# Antibody Fv edits against a putative DNA-binding helix-turn-helix protein

The target is a putative DNA-binding, helix-turn-helix domain-containing protein from a viral metagenome.

Target sequence: MESKRNNLEINADILRVAQGGALKTHIVYGANLNFEVVKGYLERLIGSGLLRHDPPRYYATEKGVMYLTRFNSLVRCM

Starting Fv, numbered sequentially along each chain: VH: QVQLQESGAEVMKPGASVKISCKATGYTFRDSGMEWVKQRPGHGLEWIGEILLDNGEAYYNEKFKGKATFTADTSSNTAYMQLSSLTSEDSAVYYCARSDAPSAYWGQGTTLTVSS VL: DIELTQSPATLSVTPGDSVSLSCRASQSVELQLHWYQQKSHESPRLLIKYASTLESGIPSRFSGSGSGTDFTLSINSVETEDFGMYFCQQRFRTPFTFGGGTKLEIK

This is the structural model for those sequences.
């Protein structure tokens, strides 16, 4: 029985894949998403400044890398 | 092992066209794109652009639009770059590189000489 | 286009010396700055990715630092196989651009 990821975990998975720049297809497969769902996450991450889009790639911003670092630190405390 | 094997050196006349190949082995060809890079002596490295191998879309440095054209043949795991209307400014070494972030796998380079 | 300026153009050293190579970007590239080595008649070899992450298989005498516009590649105790050209590349925004290079040569 697998638990669903929350939005914080999904954000971290996307940002991890996108650190060096990632195609949308790489994000879908690397963050274990689907094409229907990924659009909403990309828009929200771009809107909050964690991700930027330079076609064809998405990149974790410095703010996005900071999010990922803090998320990883919290997970280690659990 | 990932390997990128480029076609051999070319000597061409001004105004001609040339097609350089880059054969990939050791990975699933469609999973990565292919980038192309120009190197002239004393001018360093210039990114020409890339082709995405899952959908065939090509992206060009504006400087090379109209000069370079990217294609690929997925049945032979080979990417191609055609250079048109050759001039002496096109004399260089041309590399293919797998479109990783950043590229760790490069072809051996293809030397193009355009005699003036 | 984002310009990368490398300095010095040439660095003459004796094996065992420690050196630093500079790469300056015309605008922030955040951490999307990578370092390559190129020896004579060879293709580029990735050394450092994301400003400071050592590529697998690269000796630990290589290190990178910086973010934004100012970046440094350091070689602690240069070895004879280290002589050659060093290029930085930004992958923050297309077209991806390279610096003009630093030649590391034997004194």
């Amino acid at each position: 029985m697998e638990s669903k990821r929350n939005n914080l975990e999904i954000n971290a998975d996307i940002l991890r894949v996108a650190q060096g720049g990632a195609l949308k297809t790489h994000i879908v497969y690397g963050a274990n998403l689907n094409f229907e769902v990924v659009k909403g996450y990309l828009e929200r991450l771009i809107g909050s400044g964690l991700l930027r889009h330079d076609p064809p790639r998405y990149y974790a911003t410095e703010k996005g890398v900071m999010y990922l670092t803090r998320f990883n630190s919290l997970v280690r405390c659990m | 092992q990932v390997q990128l094997q480029e076609s051999g050196a070319e000597v061409m006349k001004p105004g001609a066209s040339v097609k350089i190949s880059c054969k990939a082995t050791g990975y699933t060809f469609r999973d990565s794109g292919m980038e192309w890079v120009k190197q002239r002596p004393g001018h360093g490295l210039e990114w020409i652009g890339e082709i995405l191998l899952d959908n065939g879309e090509a992206y060009y440095n504006e400087k090379f639009k109209g000069k370079a054209t990217f294609t690929a043949d997925t049945s032979s795991n080979t990417a191609y770059m055609q250079l048109s209307s050759l001039t002496s400014e096109d004399s260089a070494v041309y590399y293919c590189a797998r479109s990783d972030a950043p590229s760790a796998y490069w072809g051996q380079g293809t030397t193009l000489t355009v005699s003036s | 286009d984002i310009e990368l300026t490398q300095s010095p153009a040439t660095l003459s050293v004796t094996p065992g010396d420690s050196v630093s190579l500079s790469c300056r970007a015309s605008q922030s590239v955040e951490l999307q700055l990578h370092w390559y080595q190129q020896k004579s008649h060879e293709s580029p070899r990735l050394l450092i990715k994301y400003a400071s992450t050592l590529e697998s298989g690269i000796p630990s005498r290589f290190s990178g630092s910086g973010s934004g516009t100012d970046f440094t590649l350091s070689i602690n105790s240069v070895e004879t196989e280290d002589f050659g050209m060093y290029f930085c590349q930004q992958r923050f925004r297309t077209p991806f651009t390279f610096g003009g290079g630093t030649k590391l040569e034997i004194k």

All structures and outcomes here are computed predictions, untested by experiment.

## Trial 1: light-chain R93Y+F96Y

Compared with the starting design, light-chain R93Y+F96Y is predicted to bind worse. In CDR-L3, Y93 rests against target D54, and Y96 trades packing on target R57 for a hydrogen bond to target Y59. Meanwhile, heavy-chain E35 loses its salt bridge to target R57 and heavy-chain A101 leaves target G20, which may outweigh those gains.

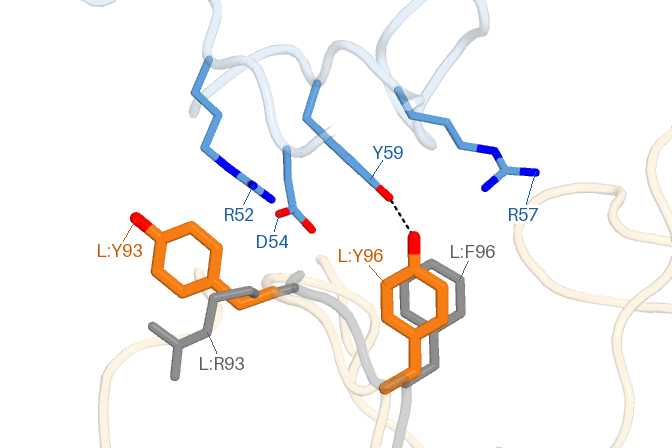
Light-chain R93Y+F96Y near target R52, D54, R57 and Y59, with old side chains gray, new ones orange and target residues blue. In every panel, a dashed line is a polar contact in that particular model; some don't hold up in repeat predictions, and the text doesn't count them.

## Trial 2: heavy-chain D31L + light-chain F96Y

If heavy-chain D31L + light-chain F96Y is applied, predicted binding goes down. Originally, D31 in CDR-H1 hydrogen-bonds through its backbone to target H26. The variant cannot be placed reliably, so its contacts offer no explanation.

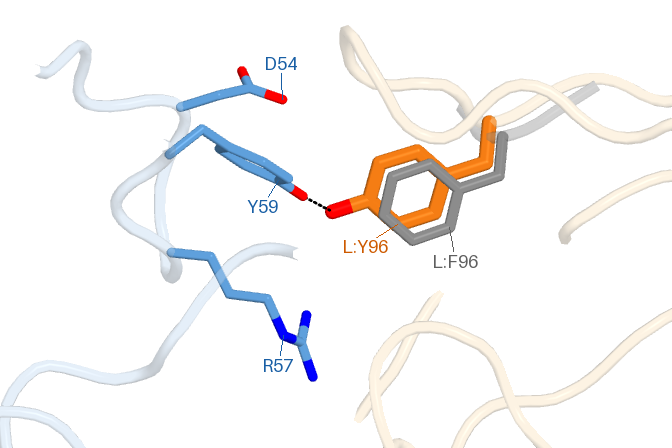
Light-chain F96Y with target D54, R57 and Y59.

## Trial 3: heavy-chain E50L + light-chain F96Y

Swap in heavy-chain E50L + light-chain F96Y and the modelled binding ends up weaker. Leucine in CDR-H2 lies against target P56 but cannot replace the glutamate's salt bridge to target R57, and the bridge from heavy-chain E35 goes too. Light-chain Y96 again bonds to target Y59. New backbone bonds from heavy-chain S99 and D100 to the arginine seem a poor substitute for charge pairing.

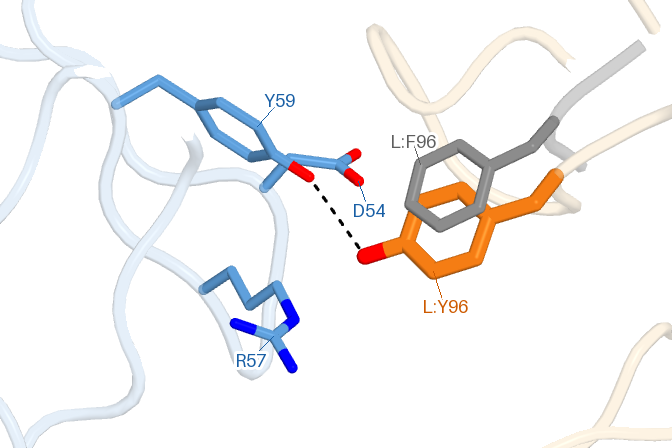
Light-chain F96Y beside target D54, R57 and Y59.

## Trial 4: light-chain Y50W+R91Y

Consider light-chain Y50W+R91Y, which is predicted to worsen binding greatly. Y50 in CDR-L2 sits against target G20, while R91 in CDR-L3 makes a backbone bond to target Y59. Removing a positive charge near target R57 might seem helpful, but no dependable pose emerges. The new rings may fit poorly, though neither can be singled out.

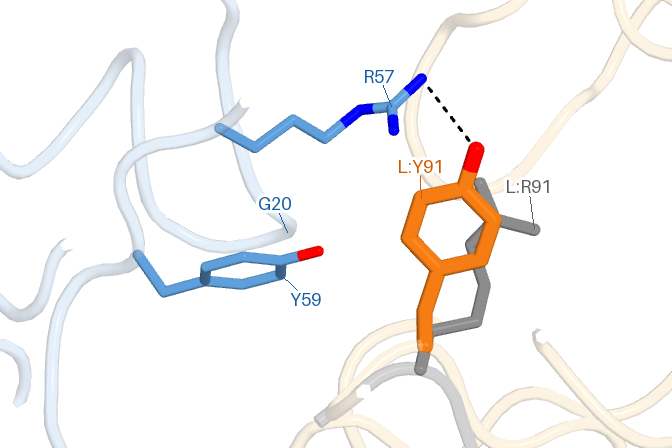
Light-chain R91Y with target G20, R57 and Y59.

## Trial 5: heavy-chain Y59E + light-chain Q32N

With heavy-chain Y59E + light-chain Q32N, affinity is expected to decrease sharply. The original tyrosine covers target P56, and the CDR-L1 glutamine reaches the backbone of target Q19. The new pose is uncertain, but glutamate is plausibly a poor replacement for an aromatic face against proline.

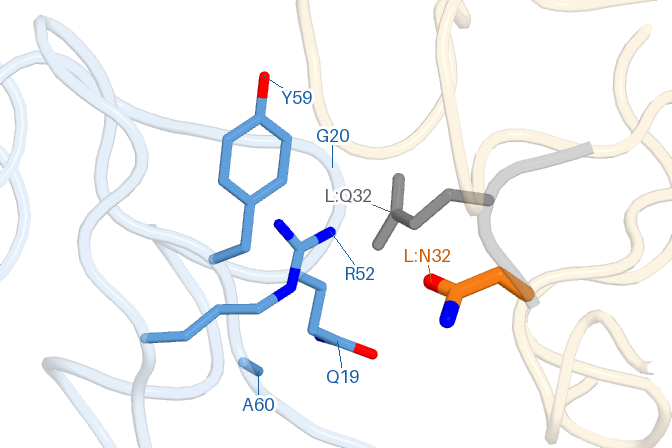
Light-chain Q32N near target Q19, G20 and Y59.

## Trial 6: light-chain E30G+L31M

Set against the best design so far, still the start, light-chain E30G+L31M has worse computed binding. E30 in CDR-L1 contacts target T61 and E62 and bonds to the latter's backbone, while light-chain L31 only grazes E62. Neither replacement holds a steady contact, so losing the glutamate's reach is a likely cost.

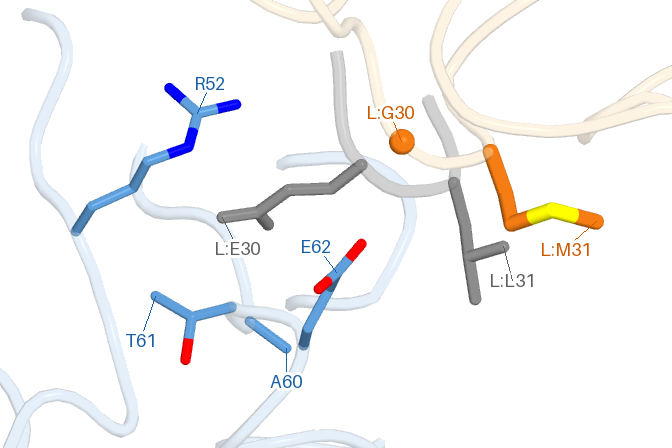
Light-chain E30G+L31M with target R52, A60, T61 and E62.

## Trial 7: heavy-chain E35Q+Y59F

If we apply heavy-chain E35Q+Y59F, modelled binding falls. Phenylalanine preserves the packing on target P56, but neutral glutamine gives up the salt bridge to target R57, and light-chain F96 also loses its packing there. This suggests that the charge matters, although the missing tyrosine hydroxyl could contribute.

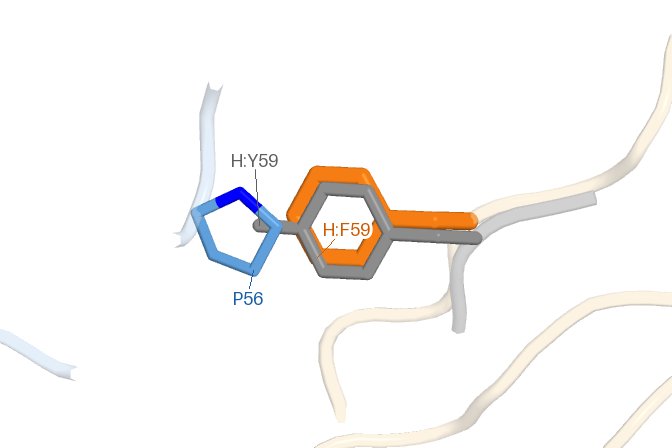
Heavy-chain Y59F beside target P56.

## Trial 8: light-chain T94S+F96L

Swap in light-chain T94S+F96L and the Fv is predicted to bind more strongly. Serine keeps the backbone bond to target D54 and adds a side-chain bond, while leucine merely brushes target R57. Smaller side chains may let CDR-L3 settle better against this strand region.

Elsewhere, heavy-chain D31 moves its backbone bond from target H26 to T25 and meets target Y29, heavy-chain S32 bonds to target H26, and light-chain E30 releases target E62. Both edits carry forward.

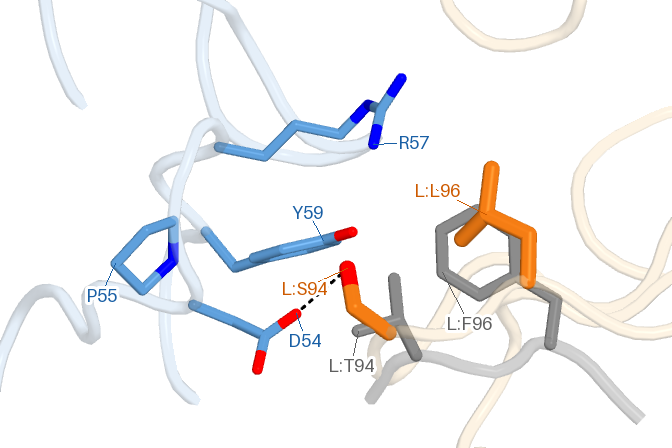
Light-chain T94S+F96L with target D54, P55, R57 and Y59.

## Trial 9: heavy-chain E35Q+D54T

Consider heavy-chain E35Q+D54T, which makes predicted binding much worse than in the best design so far. Glutamine again forfeits the bridge to target R57, and threonine in CDR-H2 loses the aspartate's contact with target T25. The pose shifts, undoing the recent CDR-H1 contacts, so the replaced acids may help set the binding orientation.

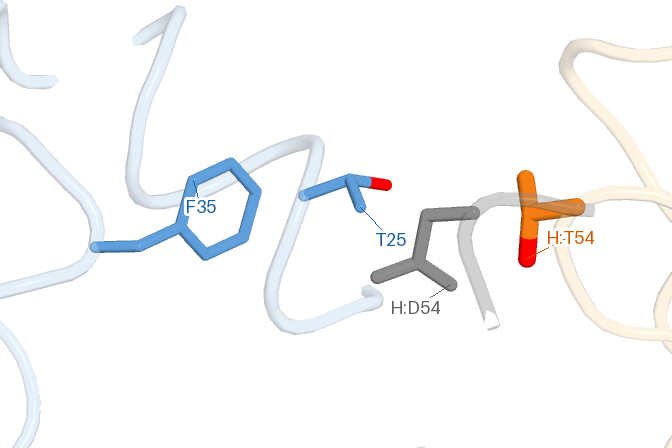
Heavy-chain D54T with target T25 and F35.

## Trial 10: heavy-chain D54Y+A101K

With heavy-chain D54Y+A101K, affinity is expected to increase. Tyrosine retains contact with target T25 and extends to target F35, a natural partner for an aromatic ring. In CDR-H3, where alanine only skimmed target G20 and G21, lysine lies along target G21 and A22 and bonds to the V17 backbone. Its length and amino group suit exposed carbonyls.

Light-chain Y50 gains a bond to the target G20 backbone, while heavy-chain S32 loses its bond to target H26. Either edit could drive the gain, and both are kept.

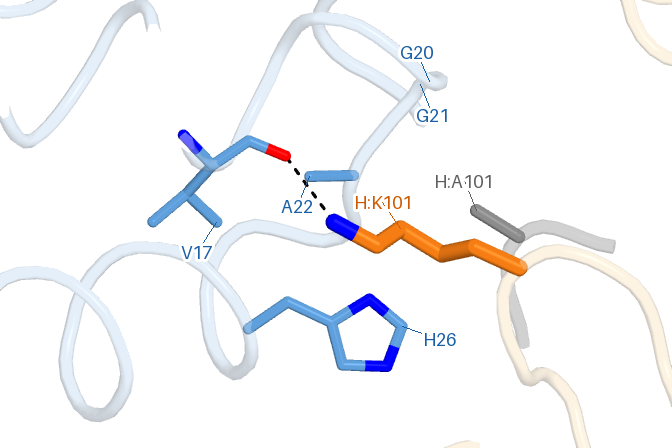
Heavy-chain A101K with target V17, G20, G21 and A22.

## Trial 11: heavy-chain G56N+S99G

Against the best design so far, heavy-chain G56N+S99G is predicted to bind far worse. Position 56 in CDR-H2 makes no lasting contact either way. S99 in CDR-H3 bonds through its backbone to target H26, whereas glycine just grazes target L23. Light-chain S94 also loses its bond to the target P55 backbone. Moving glycines around may alter the shape or flexibility of either loop.

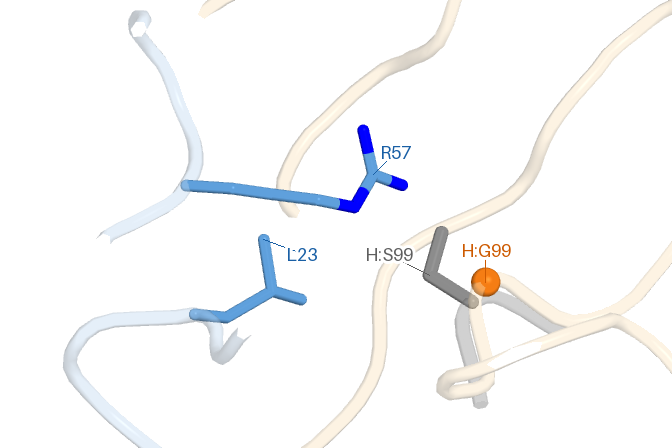
Heavy-chain S99G with target L23 and R57.

## Trial 12: heavy-chain R30K+P102A

If heavy-chain R30K+P102A is introduced, computed binding goes down. Either side chain at position 30 scarcely reaches target T25, and position 102 has no steady contact. However, heavy-chain K101 exchanges its packing on target G21 and A22 for a bond to the Q19 backbone, and light-chain Y50 loses its bond to target G20. The proline may brace CDR-H3 and position the lysine.

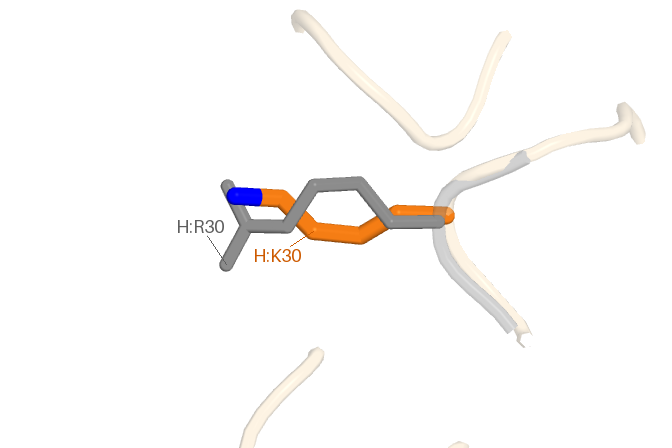
Heavy-chain R30K, with no target residue close enough to draw.

## Trial 13: heavy-chain D31L + light-chain S94T

Swap in heavy-chain D31L + light-chain S94T and predicted binding ends up about the same. Leucine preserves the backbone bond to target T25 and the packing on target Y29, neither of which requires an acid. Threonine, also a hydroxyl donor, keeps the bonds to target D54 but drops the one to the P55 backbone. Neither edit is kept.

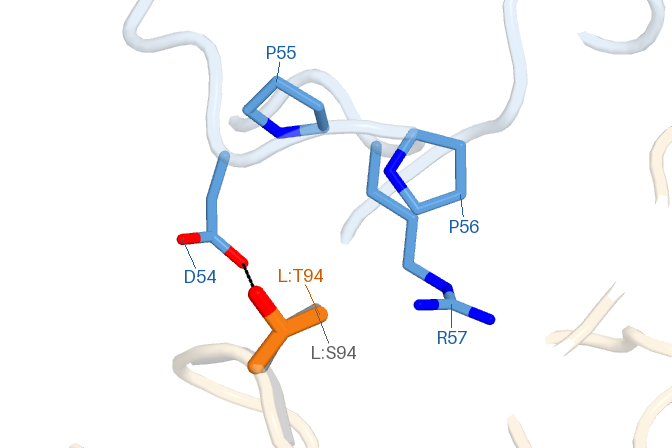
Light-chain S94T with target D54, P55, P56 and R57.

## Trial 14: heavy-chain D31L + light-chain L96F

Consider heavy-chain D31L + light-chain L96F, which greatly weakens modelled binding. Heavy-chain L31 still meets target Y29, but its backbone bond moves to target H26. Phenylalanine regains packing on target R57, yet light-chain S94 loses its side-chain bond to target D54, contacts with target G20 and G21 thin out, and light-chain E30 approaches the like-charged target E62. Since D31L was tolerated in the previous trial, the restored ring is the likelier cause.

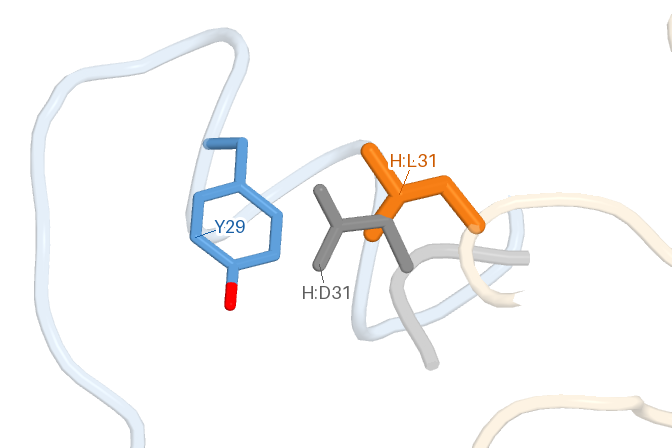
Heavy-chain D31L beside target Y29.

## Trial 15: heavy-chain R30K + light-chain Q32N

With heavy-chain R30K + light-chain Q32N, affinity is predicted to rise. The shorter amide bonds to the backbone of target G20 instead of Q19, staying against G20 while leaving target Y59. Heavy-chain K101 adds bonds to the target Q19 and G21 backbones, and light-chain F92 adds a backbone bond to target Y59. The lysine's packing on target A22 and the light-chain S94 side-chain bond to target D54 are lost.

Heavy-chain position 30 still hardly meets target T25, so a closer fit around the asparagine is the likelier explanation, though unproven. Both edits carry forward.

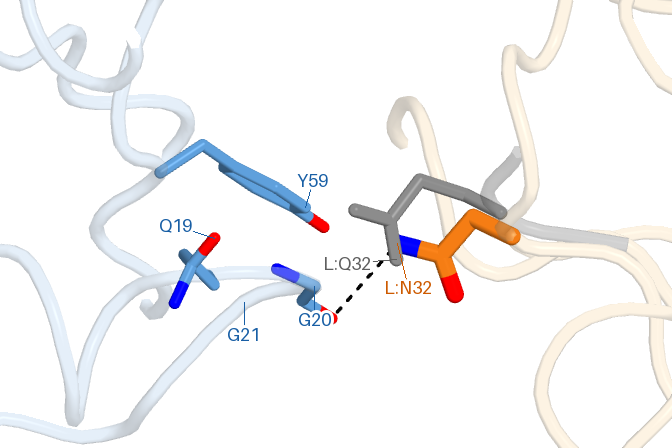
Light-chain Q32N with target Q19, G20, G21 and Y59.

## Trial 16: heavy-chain Y59H + light-chain S94D

Relative to the best design so far, heavy-chain Y59H + light-chain S94D has far worse predicted binding. No reliable pose is available to explain it. Histidine may cover target P55 and P56 less well than tyrosine does, and aspartate would put a negative charge beside target D54, the serine's bonding partner.

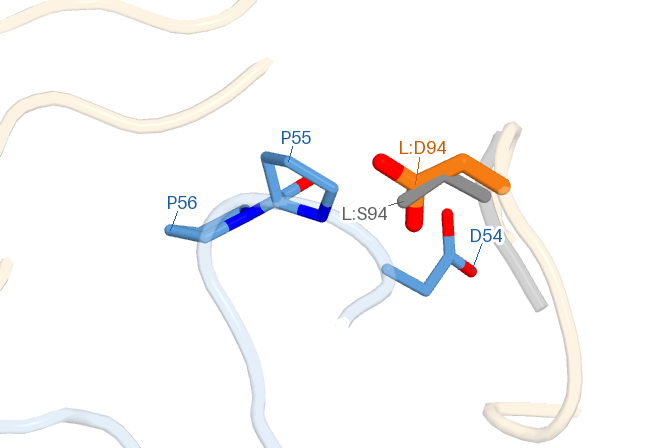
Light-chain S94D, laid onto the earlier design's pose, with target D54, P55 and P56.

## Trial 17: heavy-chain Y54R + light-chain Y50W

If heavy-chain Y54R + light-chain Y50W is applied, predicted binding drops steeply. Arginine still touches target F35 and bonds to target Y29, but leaves target T25. Tryptophan stays against target G20 without the tyrosine's hydrogen bond. Losing either the heavy-chain ring or the light-chain hydroxyl could be responsible.

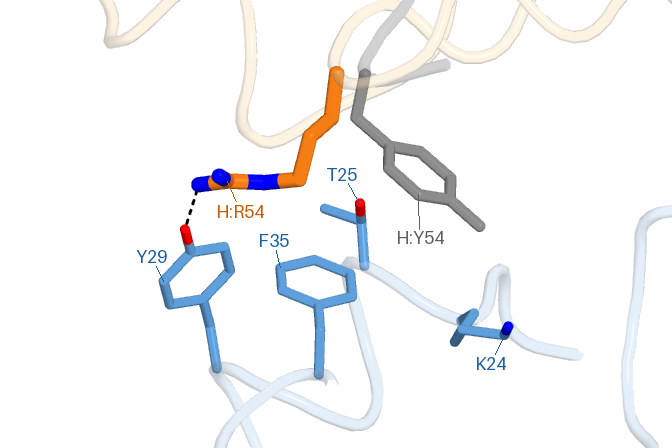
Heavy-chain Y54R with target K24, T25, Y29 and F35.

## The final design and what the predictions favor

The overall best is the trial 15 design, with heavy-chain R30K+D54Y+A101K and light-chain Q32N+T94S+F96L. It is predicted to bind far better than the start, and its interface is confidently modelled.

Final sequence: VH: QVQLQESGAEVMKPGASVKISCKATGYTFKDSGMEWVKQRPGHGLEWIGEILLYNGEAYYNEKFKGKATFTADTSSNTAYMQLSSLTSEDSAVYYCARSDKPSAYWGQGTTLTVSS VL: DIELTQSPATLSVTPGDSVSLSCRASQSVELNLHWYQQKSHESPRLLIKYASTLESGIPSRFSGSGSGTDFTLSINSVETEDFGMYFCQQRFRSPLTFGGGTKLEIK

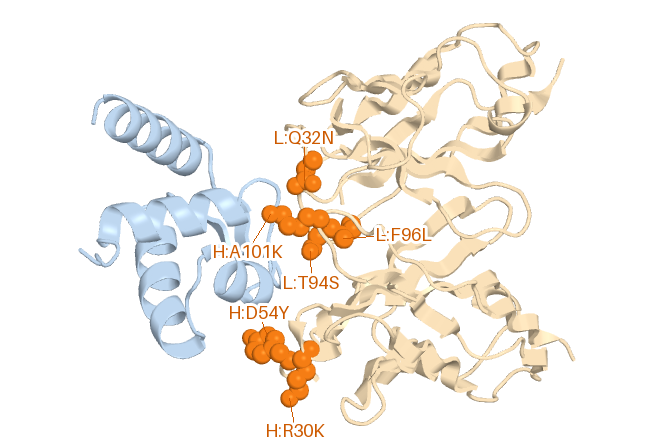
The final complex, with the target pale blue, the binder pale orange and changed side chains as orange spheres.

The predictions favor glutamates at heavy-chain 35 and 50 to pair with target R57, and tyrosines at heavy-chain 54 against target T25 and F35 and at heavy-chain 59 against target P55 and P56. The target backbone from V17 to G21 suits hydrogen-bond donors of appropriate reach: heavy-chain K101 and light-chain N32 and Y50. CDR-L3 fares best with a small hydroxyl side chain at 94 and leucine at 96.

Because the edits came in pairs, these individual preferences are inferences. With that caution, the predictions argue against neutralizing the acids around target R57, placing an acid beside target D54, using an aromatic ring at light-chain 96 or tryptophan at light-chain 50, and loosening CDR-H3 at heavy-chain S99 or P102.